Reading an exposed tryptophan: a self-test on binder design

A tryptophan exposed on a loop is the most distinctive feature of this site. Its broad, flat, mostly nonpolar side chain offers a binder a large surface to cover, and charged and greasy patches lie around it. The target is an acetyltransferase of the isoleucine patch superfamily from unclassified Candidatus Kentron, and the sequence shown may be only one domain of it. The binder is a small helical protein of 94 residues. The structures and the binding outcomes here all come from computation; nobody has measured them.

Target sequence: MLGNSRLIINGNFEIYPGAHIIIRENAILTLGSGFTNRHLKIRCLHRIDIGHDVAISENVTIWDGDAHEMGYQGYVKMAPVSIGNRVWIGTNVIILKSVTIGDSAVIEAGSVVTRNVPPNSLAAVIPPELLARLRLRPMNHNPALVKRR
Starting binder sequence: MRRRRRRRLGKEGLQGEVGGMVLRGELPEDPEESREYAQEVYEEIKNRPDAREQFERGLILAAAAEREPSLSPENIRRIRLLKEALLEAYERLR

Predicted complex (target, then binder):
């Protein structure tokens, strides 16, 4: 009996060479619009949604599940990943299961995203001299929202 | 001197436009082109209620891009020029 994997594209999404996209049986990958640079890696075991006007740099990895089942109570092997609209994702970023990245977030290169990132969050290091000249609210700038590689 | 024709900001805003230029290597090549780009953005949006936020988002993206390990030294130099030009325009906002 064959299951169905689905790729849904709701806009123009440019994918540069070297992409490795796996969509497992009965999994759904939804792409809105935007651009990915080379070597995008997607392993969609359950559900991954990517919104509109998303900019993804080189060698980004997006997994909604673990490669191996772990044998502890309360373990969830797969959980959906959602990436909002107008999100920037830097080079070598890894996005893990169950993460929601809110609209307009900026994720600095080399980050490992293991927790939800609120909308408009600037999960990046900002040079102090630039930060002093901007009128940012604390909620918008929080480099600790992500782990660095 | 060759000037690239600029389109109005799309739905992705200044953050998205700058991000696209960084990823595609389509950055202004020198200080004059950077200032012309920033001035065109400034004139387009200076009277919008979100002008300050748009510039701030573009500036933060440019700062994040300076830390992109995949970019050439030349592109890093161009990002810095663009960041400075955008900051000068930002500081002229009311």
């Amino acid at each position: 009996m064959l299951g169905n994997s689905r790729l849904i594209i709701n806009g123009n999404f440019e994918i540069y060479p070297g992409a490795h996209i796996i969509i497992r049986e009965n999994a759904i990958l939804t792409l809105g619009s935007g651009f990915t640079n080379r070597h995008l890696k997607i392993r969609c075991l359950h559900r991954i949604d990517i919104g509109h006007d998303v900019a993804i740099s080189e060698n980004v990895t997006i997994w909604d599940g673990d490669a191996h089942e772990m044998g502890y109570q309360g373990y969830v092997k797969m959980a959906p990943v959602s990436i909002g609209n107008r999100v920037w994702i830097g080079t070598n970023v890894i996005i893990l299961k169950s993460v929601t990245i809110g609209d307009s977030a900026v994720i600095e290169a080399g980050s490992v995203v293991t927790r939800n990132v609120p909308p408009n969050s600037l999960a990046a290091v900002i040079p102090p001299e630039l930060l002093a000249r901007l009128r940012l609210r604390p909620m918008n700038h929080n480099p600790a929202l992500v782990k660095r590689r | 001197m060759r000037r690239r024709r600029r389109r109005r900001l799309g739905k992705e805003g200044l953050q998205g436009e700058v991000g696209g230029m960084v990823l595609r290597g389509e950055l202004p090549e020198d200080p004059e082109e950077s200032r012309e780009y920033a001035q065109e953005v400034y004139e387009e949006i200076k009277n919008r209620p979100d002008a300050r936020e748009q510039f701030e988002r573009g500036l933060i993206l440019a700062a994040a891009a300076e830390r992109e390990p995949s970019l050439s030294p030349e592109n890093i130099r161009r990002i810095r020029l663009l960041k400075e030009a955008l900051l000068e325009a930002y500081e002229r906002l009311r």

The tryptophan is the target's Trp88. In the starting model, the binder's Val22, Leu23, Leu61 and Glu68 all lie against it. Nearby, the binder's Ile60 sits among the target's Leu122, Ile126 and Leu134. Charge pairs frame the site: the binder's Arg67 with the target's Glu108, and the binder's Glu91 with the target's Arg133. This starting design is the first incumbent. Each new design is compared with the incumbent of the moment and takes its place only if it is a better predicted binder.

Q: Three replacements go in together: L23A and R24V on helix 1, and K83Y on helix 4. What happens to predicted binding?
A: This design is a far poorer predicted binder, and the incumbent stays. Leu23 lies against the target's Ala55 and Trp88, while Arg24 and Lys83 have no steady contact with the target. The new model gives no dependable placement, so its contacts cannot be read. Alanine's smaller nonpolar surface may cost some cover over Trp88, but the three replacements are not separated.

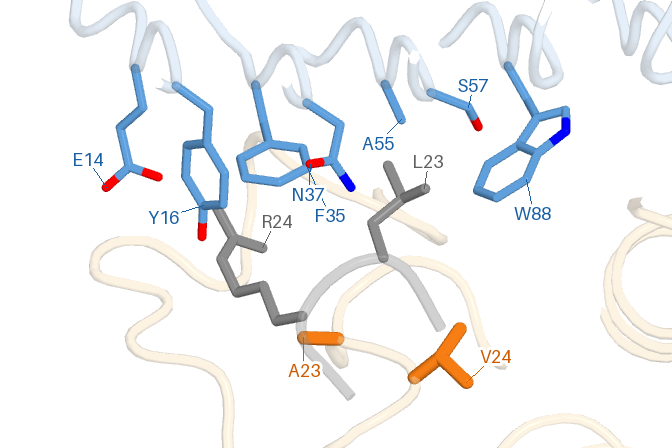
L23A and R24V, with the variant laid onto the earlier design's pose: old side chains gray, new ones orange, and target residues, including Phe35, Ala55 and Trp88, blue. Here and below, any dashes link polar atoms that lie close in one sampled model; some don't hold up in repeat predictions, and the text doesn't count them.

Q: Helix 1 now takes G19R and L23M. Does a long charged side chain, paired with a more flexible nonpolar one, change the prediction?
A: The pair is predicted to be neutral, so the incumbent stays. Gly19 makes only slight contact with the target's Trp88, whereas Arg19 lies along Arg86 and Trp88. Met23 keeps Leu23's contacts with Ala55 and Trp88, plausibly because both side chains are nonpolar and similar in size. Elsewhere, the binder's Tyr90 gains a hydrogen bond to the backbone of the target's Arg135, with no predicted benefit overall.

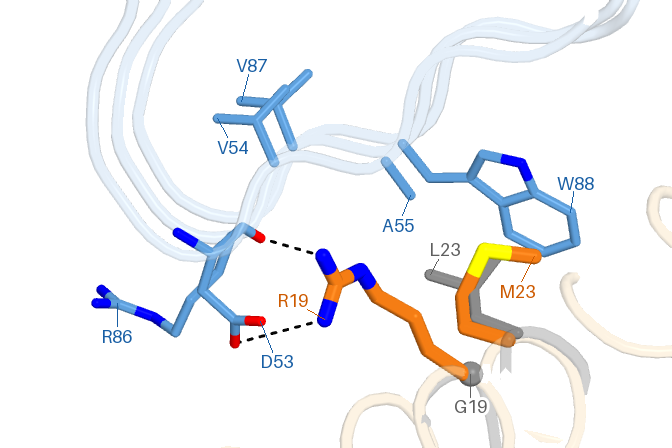
G19R and L23M, with the old binder laid onto the new pose, near the target's Asp53, Ala55, Arg86 and Trp88.

Q: One replacement on helix 3, L61I, swaps a leucine for its isomer. How much can that matter?
A: A great deal, according to the model: the design is expected to bind far worse, and the incumbent stays. Leu61 rests on the target's Trp88. With Ile61 the model has no trustworthy pose, so there are no new contacts to compare. The two side chains match in size and polarity and differ in branching, so shape may be what counts, though the contacts cannot show it.

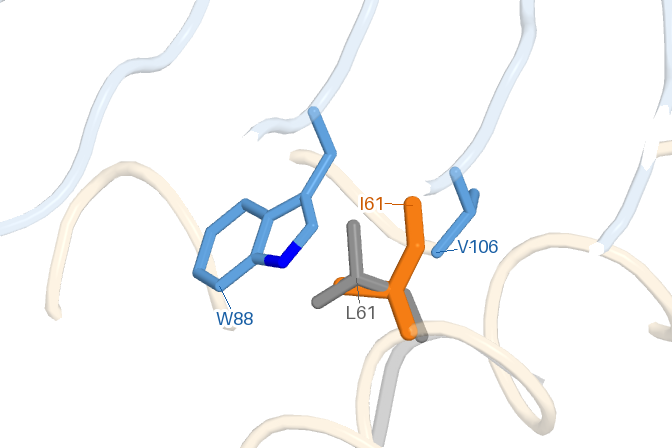
L61I, with the variant laid onto the earlier design's pose, beside the target's Trp88 and Val106.

Q: On helix 4, L81R trades a nonpolar side chain for a positively charged one. Is binding predicted to shift?
A: No real change is predicted, and the incumbent stays. Neither Leu81 nor Arg81 has a steady contact with the target, which fits the flat result. The new model does show the binder's Glu84 in a salt bridge with the target's Arg133, and Tyr90 hydrogen-bonded to the backbone of Arg135, yet these bring no predicted gain.

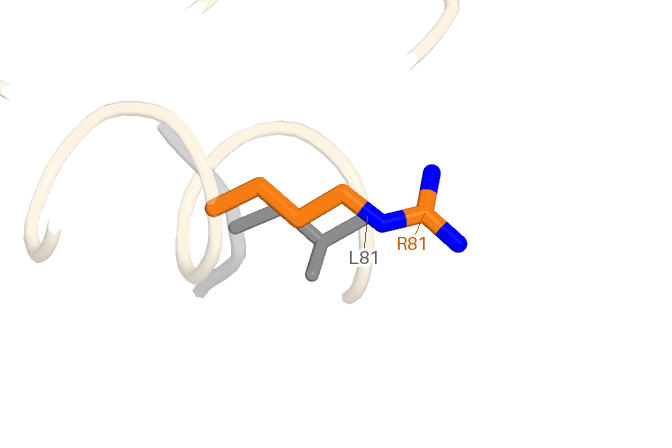
L81R on the binder, with no target residue close enough to be drawn.

Q: In the loop before helix 1, E12N removes a negative charge. Does the target notice?
A: Hardly: the replacement is predicted to be neutral, and the incumbent stays. Glu12 has only a marginal contact with the target's Arg86, while Asn12 settles against Asp53. The binder's Val22 loses its contact with Trp88 in the same model. With little resting on Glu12 here, losing its charge may simply cost little.

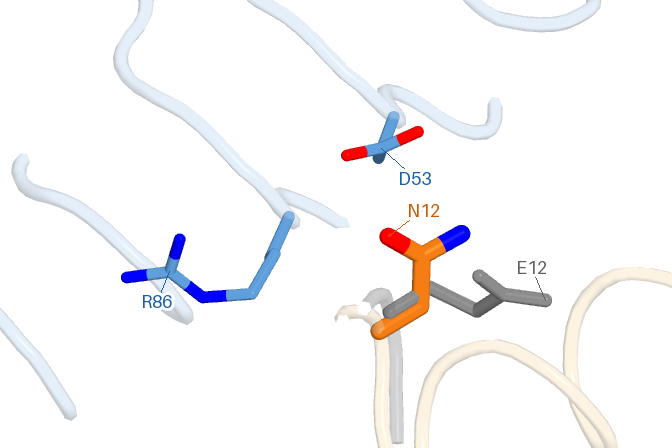
E12N near the target's Asp53 and Arg86.

Q: G19R returns on helix 1, this time with L59V on helix 3. What does this pairing do?
A: It is a better predicted binder and becomes the new incumbent. Gly19 had only slight contact with Trp88. Arg19 forms a salt bridge with the target's Asp53, hydrogen-bonds to the backbone of Asp53 and Arg86, and lies against Arg86. Val59 makes fuller contact with Leu130 and Leu134 than Leu59 did. Glu84 also gains a salt bridge with Arg133, and Leu87 reaches Leu134. The opposite charges of Arg19 and Asp53 may help, but the two replacements are not tested apart.

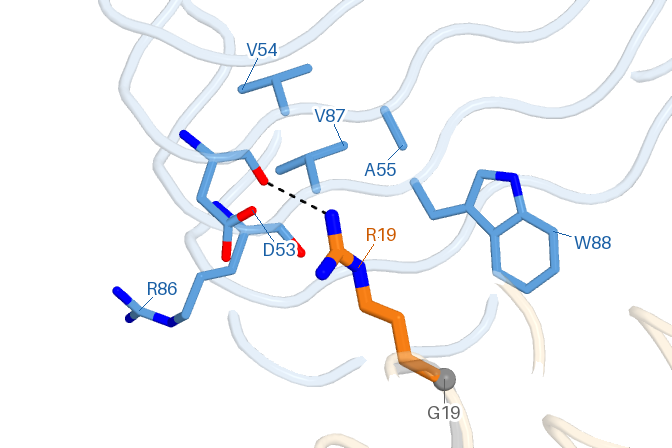
G19R, with the old binder laid onto the new pose, near the target's Asp53, Arg86 and Trp88.

Q: Position 61 on helix 3 is changed again, now by L61Y. Does an aromatic ring suit this spot?
A: The ring is expected to hurt, and the incumbent stays. In the incumbent, Leu61 touches the target's Val106 and Leu122; Tyr61 touches Trp88 and Val106 but gives up Leu122. Glu68 gains contact with Trp88, while Gln15 loses Leu122 and Leu23 loses Trp88. Tyrosine is bulkier and more polar than leucine, but the equally sized isoleucine also fares badly here, so the spot may favor leucine's particular shape.

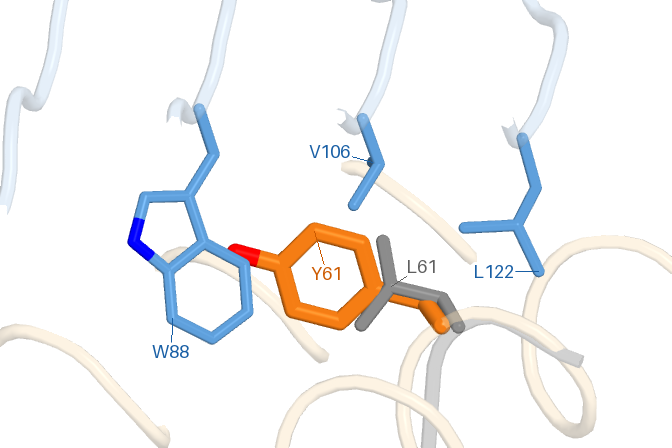
L61Y near the target's Trp88, Val106 and Leu122.

Q: Next come Q15L on helix 1 and E68H in the loop after helix 3. Is this pair a gain or a loss?
A: It is a poorer predicted binder, so the incumbent stays. Gln15 hydrogen-bonds to the backbone of the target's Ser104 and touches Leu122; Leu15 rests on Asn120 instead. Glu68 hydrogen-bonds to Thr91, both side chain and backbone, whereas His68 bonds to Ser57 and lies against Ser57 and Trp88. Leu61 also gains Trp88. Losing the polar contacts at Ser104 and Thr91 may explain the drop, but the two positions cannot be told apart.

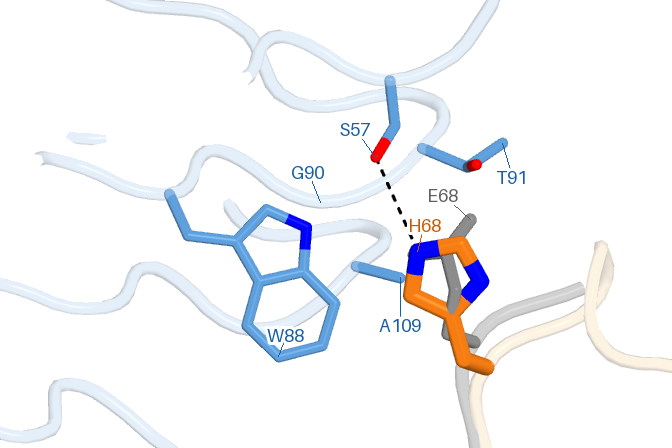
E68H near the target's Ser57, Trp88 and Thr91.

Q: The binder's last residue takes R94E, a full reversal of charge. What follows?
A: The reversal is predicted to be neutral, and the incumbent stays. Neither Arg94 nor Glu94 has a steady contact with the target, so the charge probably has little to act on.

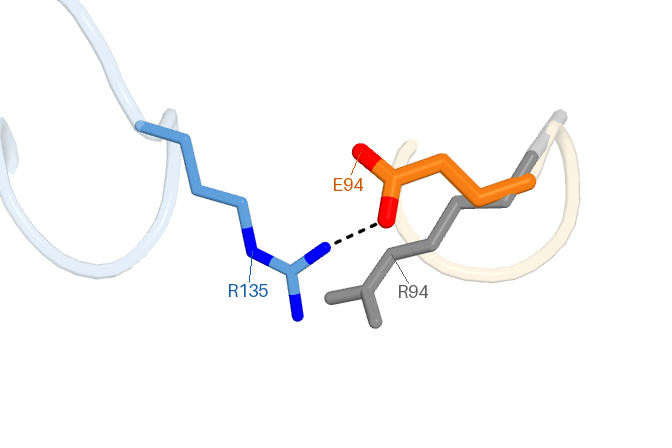
R94E, with the target's Arg135 drawn.

Q: On helix 3, I60L is another swap between isomers, this time ending in leucine. What is its effect?
A: I60L is predicted to be beneficial, and this design is the new incumbent. Both side chains touch the same three target residues, Leu122, Ile126 and Leu134. Leu61 gains Trp88, while Gln15 loses Leu122 and Val59 loses Leu130. As the only replacement, I60L earns the credit, but the contacts do not clearly explain the gain; leucine's shape may fit this greasy pocket better.

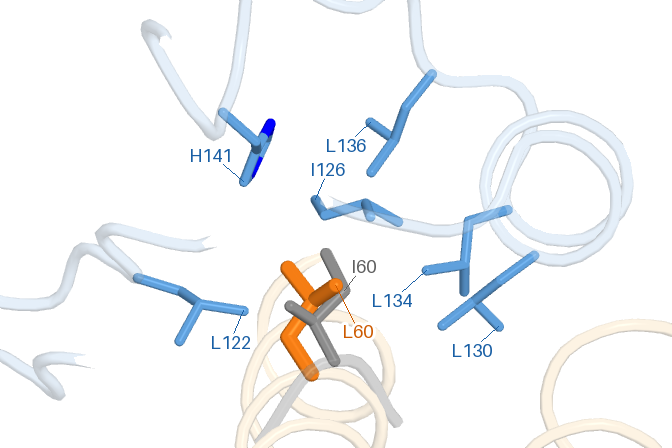
I60L among the target's Leu122, Ile126 and Leu134.

Q: One turn further along helix 3, A64V adds a little nonpolar bulk. Is there room for it?
A: Apparently there is: A64V is a better predicted binder and becomes the incumbent. Ala64 only grazes the target's Val106 and Leu122, while Val64 sits firmly against Glu108 and Leu122. Arg57 loses its contact with Asn120. The larger nonpolar side chain probably covers more of Leu122.

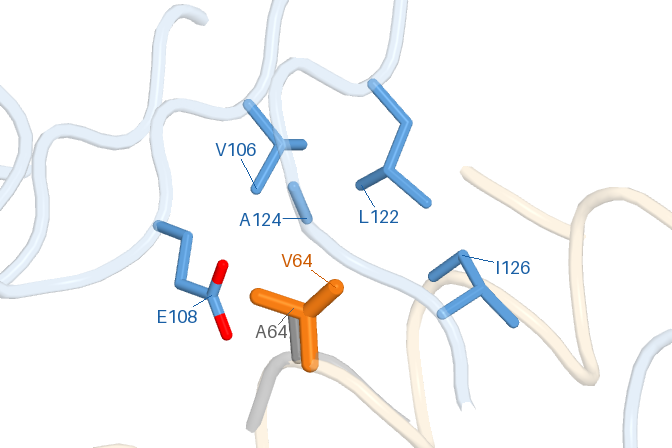
A64V near the target's Val106, Glu108 and Leu122.

Q: Three replacements arrive together: V59T on helix 3, with L87F and E88M on helix 4. Where does the balance fall?
A: It falls close to level: the set is predicted to be neutral, and the incumbent stays. Val59 lies against the target's Leu130 and Leu134, which Thr59 touches only lightly. Phe87 keeps Leu87's contacts with Arg133 and Leu134 but drops Leu130. Met88 loses Glu88's faint contact with Arg133. Elsewhere, Glu12 gains a hydrogen bond to Ser104, while Val64 loses Leu122 and Glu91 loses its salt bridge with Arg133. Small effects may cancel, but the contacts do not say which.

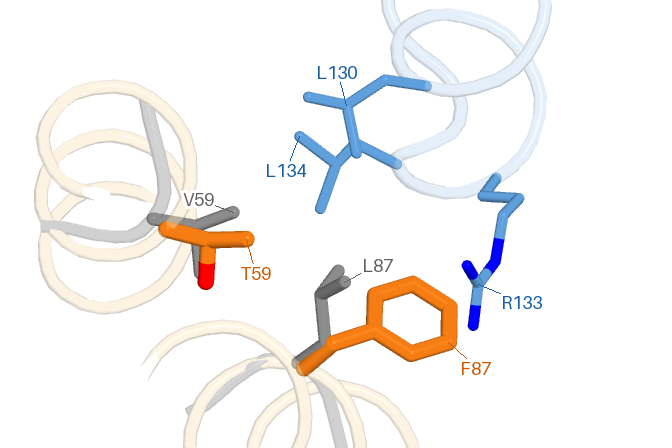
L87F and V59T near the target's Leu130, Arg133 and Leu134.

Q: Position 12 now goes from negative to positive with E12R. Does the reversal matter here?
A: No meaningful change is predicted, and the incumbent stays. In the incumbent, Glu12 forms a salt bridge with the target's Arg86. Arg12 pairs with Asp53 instead, but its like charge sits close to Arg86, which it still touches. Val64 also loses Leu122. One attraction seems to replace another.

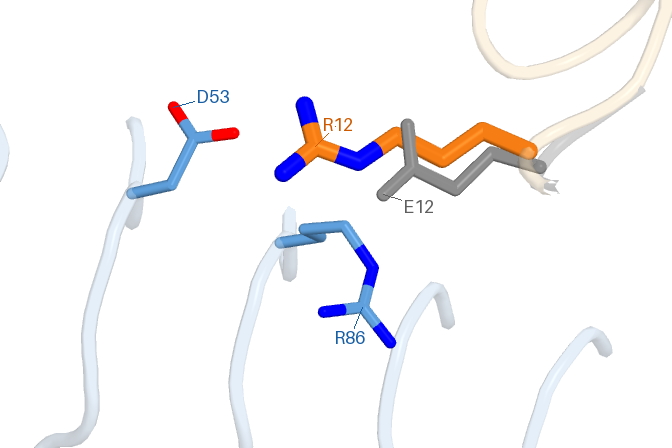
E12R between the target's Asp53 and Arg86.

Q: On helix 3, E56V puts a nonpolar side chain near the target's leucines. Does it pay?
A: Not noticeably; the replacement is predicted to be neutral, and the incumbent stays. Glu56 makes light contact with the target's Leu134 and Leu136, while Val56 lies more firmly against Leu134. Better contact with one leucine may be offset by losing the other.

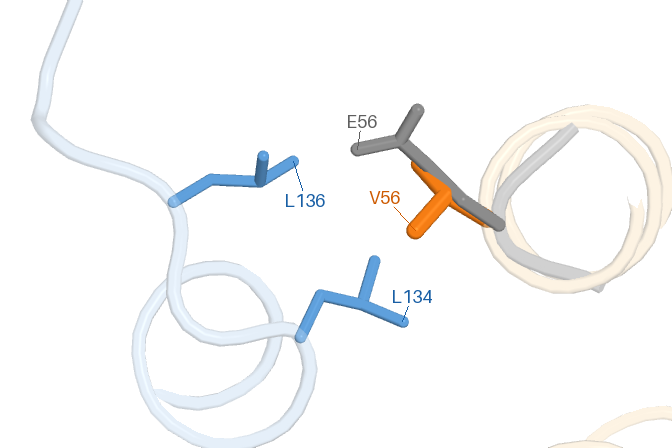
E56V near the target's Leu134 and Leu136.

Q: L23M returns on helix 1, joined by E68Q in the loop after helix 3. How does this pair fare?
A: The pair is expected to hurt badly, and the incumbent stays. Leu23 touches the target's Phe35, Ala55 and Trp88; Met23 keeps the last two. Glu68's hydrogen bonds to Thr91 disappear, and Gln68 rests on Trp88 instead. Ser70 also loses Glu58. Losing the negative charge at 68 may matter, but the pair does not isolate it. L23M was neutral alongside G19R in an earlier background, which does not settle its effect here.

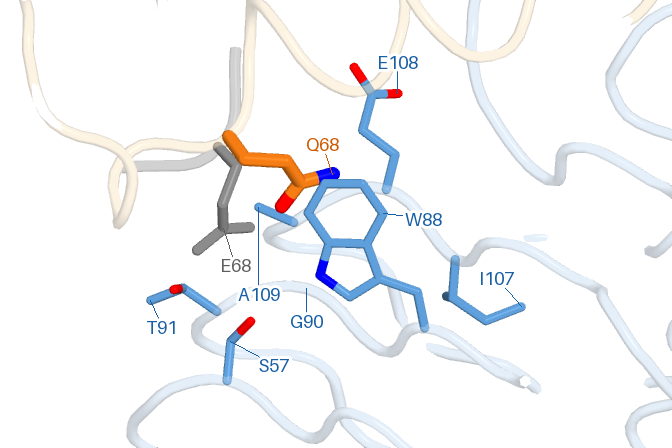
E68Q near the target's Ser57, Trp88, Thr91 and Glu108.

Q: Another set of three combines Q15M on helix 1, E66A on helix 3 and S72P in a loop. What does it bring?
A: This design is a better predicted binder and becomes the incumbent. Gln15 hydrogen-bonds to the backbone of the target's Ser104; Met15 gives that up and lies against Leu122, a plausible match of nonpolar side chains. Positions 66 and 72 have no steady contact with the target before or after. Arg57 regains Asn120. The gain belongs to the set, since no design separates its members.

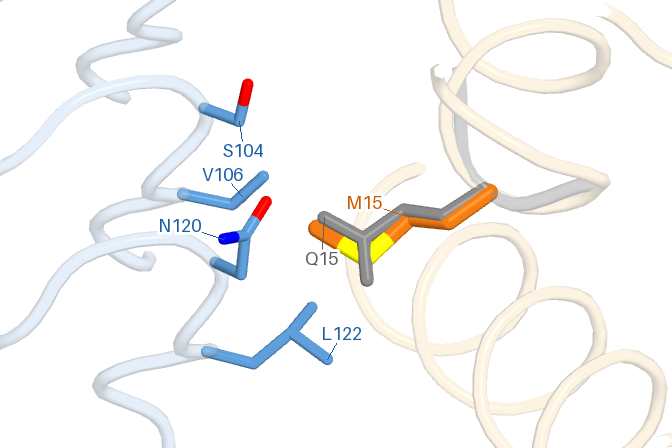
Q15M near the target's Ser104, Asn120 and Leu122.

That last incumbent is the best design overall, and it is a far better predicted binder than the start. It carries Q15M, G19R, L59V, I60L, A64V, E66A and S72P.

Final binder sequence: MRRRRRRRLGKEGLMGEVRGMVLRGELPEDPEESREYAQEVYEEIKNRPDAREQFERGVLLAAVAAREPSLPPENIRRIRLLKEALLEAYERLR

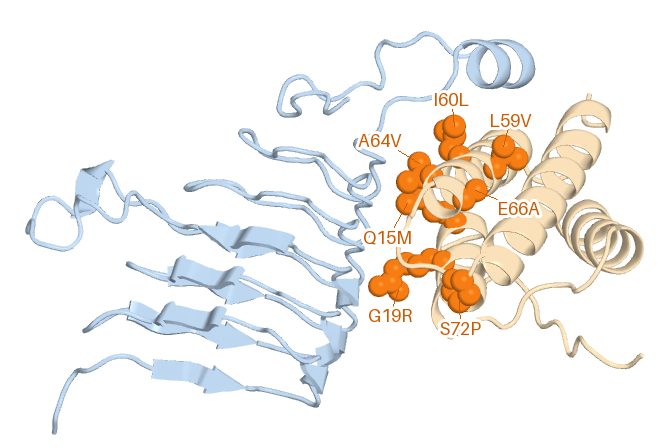
The whole final complex, with the target pale blue, the binder pale orange, and the side chains that differ from the start shown as orange spheres.

What does this target want from a binder? The predictions favor nonpolar cover over Trp88, supplied in the final model by the binder's Val22, Leu23, Leu61 and Ala65. Position 61 is the strictest: leucine is favored, and isoleucine and tyrosine are each predicted to hurt when tried alone. Leu23 is the safer choice at its position, though its replacements were always tested in company.

Along helix 3, the greasy patch of Leu122, Ile126, Leu130 and Leu134 favors nonpolar side chains. Leucine at 60 and valine at 64 each help on their own. Valine at 59 and methionine at 15 appear in improved designs, but their separate shares are unknown.

Charge matters at the edges. Arginine at 19 can pair with Asp53, though its benefit appeared only in one of two combinations. Arg67 pairs with Glu108, while Glu84 and Glu91 pair with Arg133. Glu68, bonded to Thr91, looks worth keeping, since both designs that replace it are poorer predicted binders, though each carries a second change. Position 12 is tolerant, and positions 81 and 94, away from steady contact, offer little to gain. The things to avoid are reshaping Leu61, trimming the cover over Trp88, and giving up Glu68 without a tested substitute.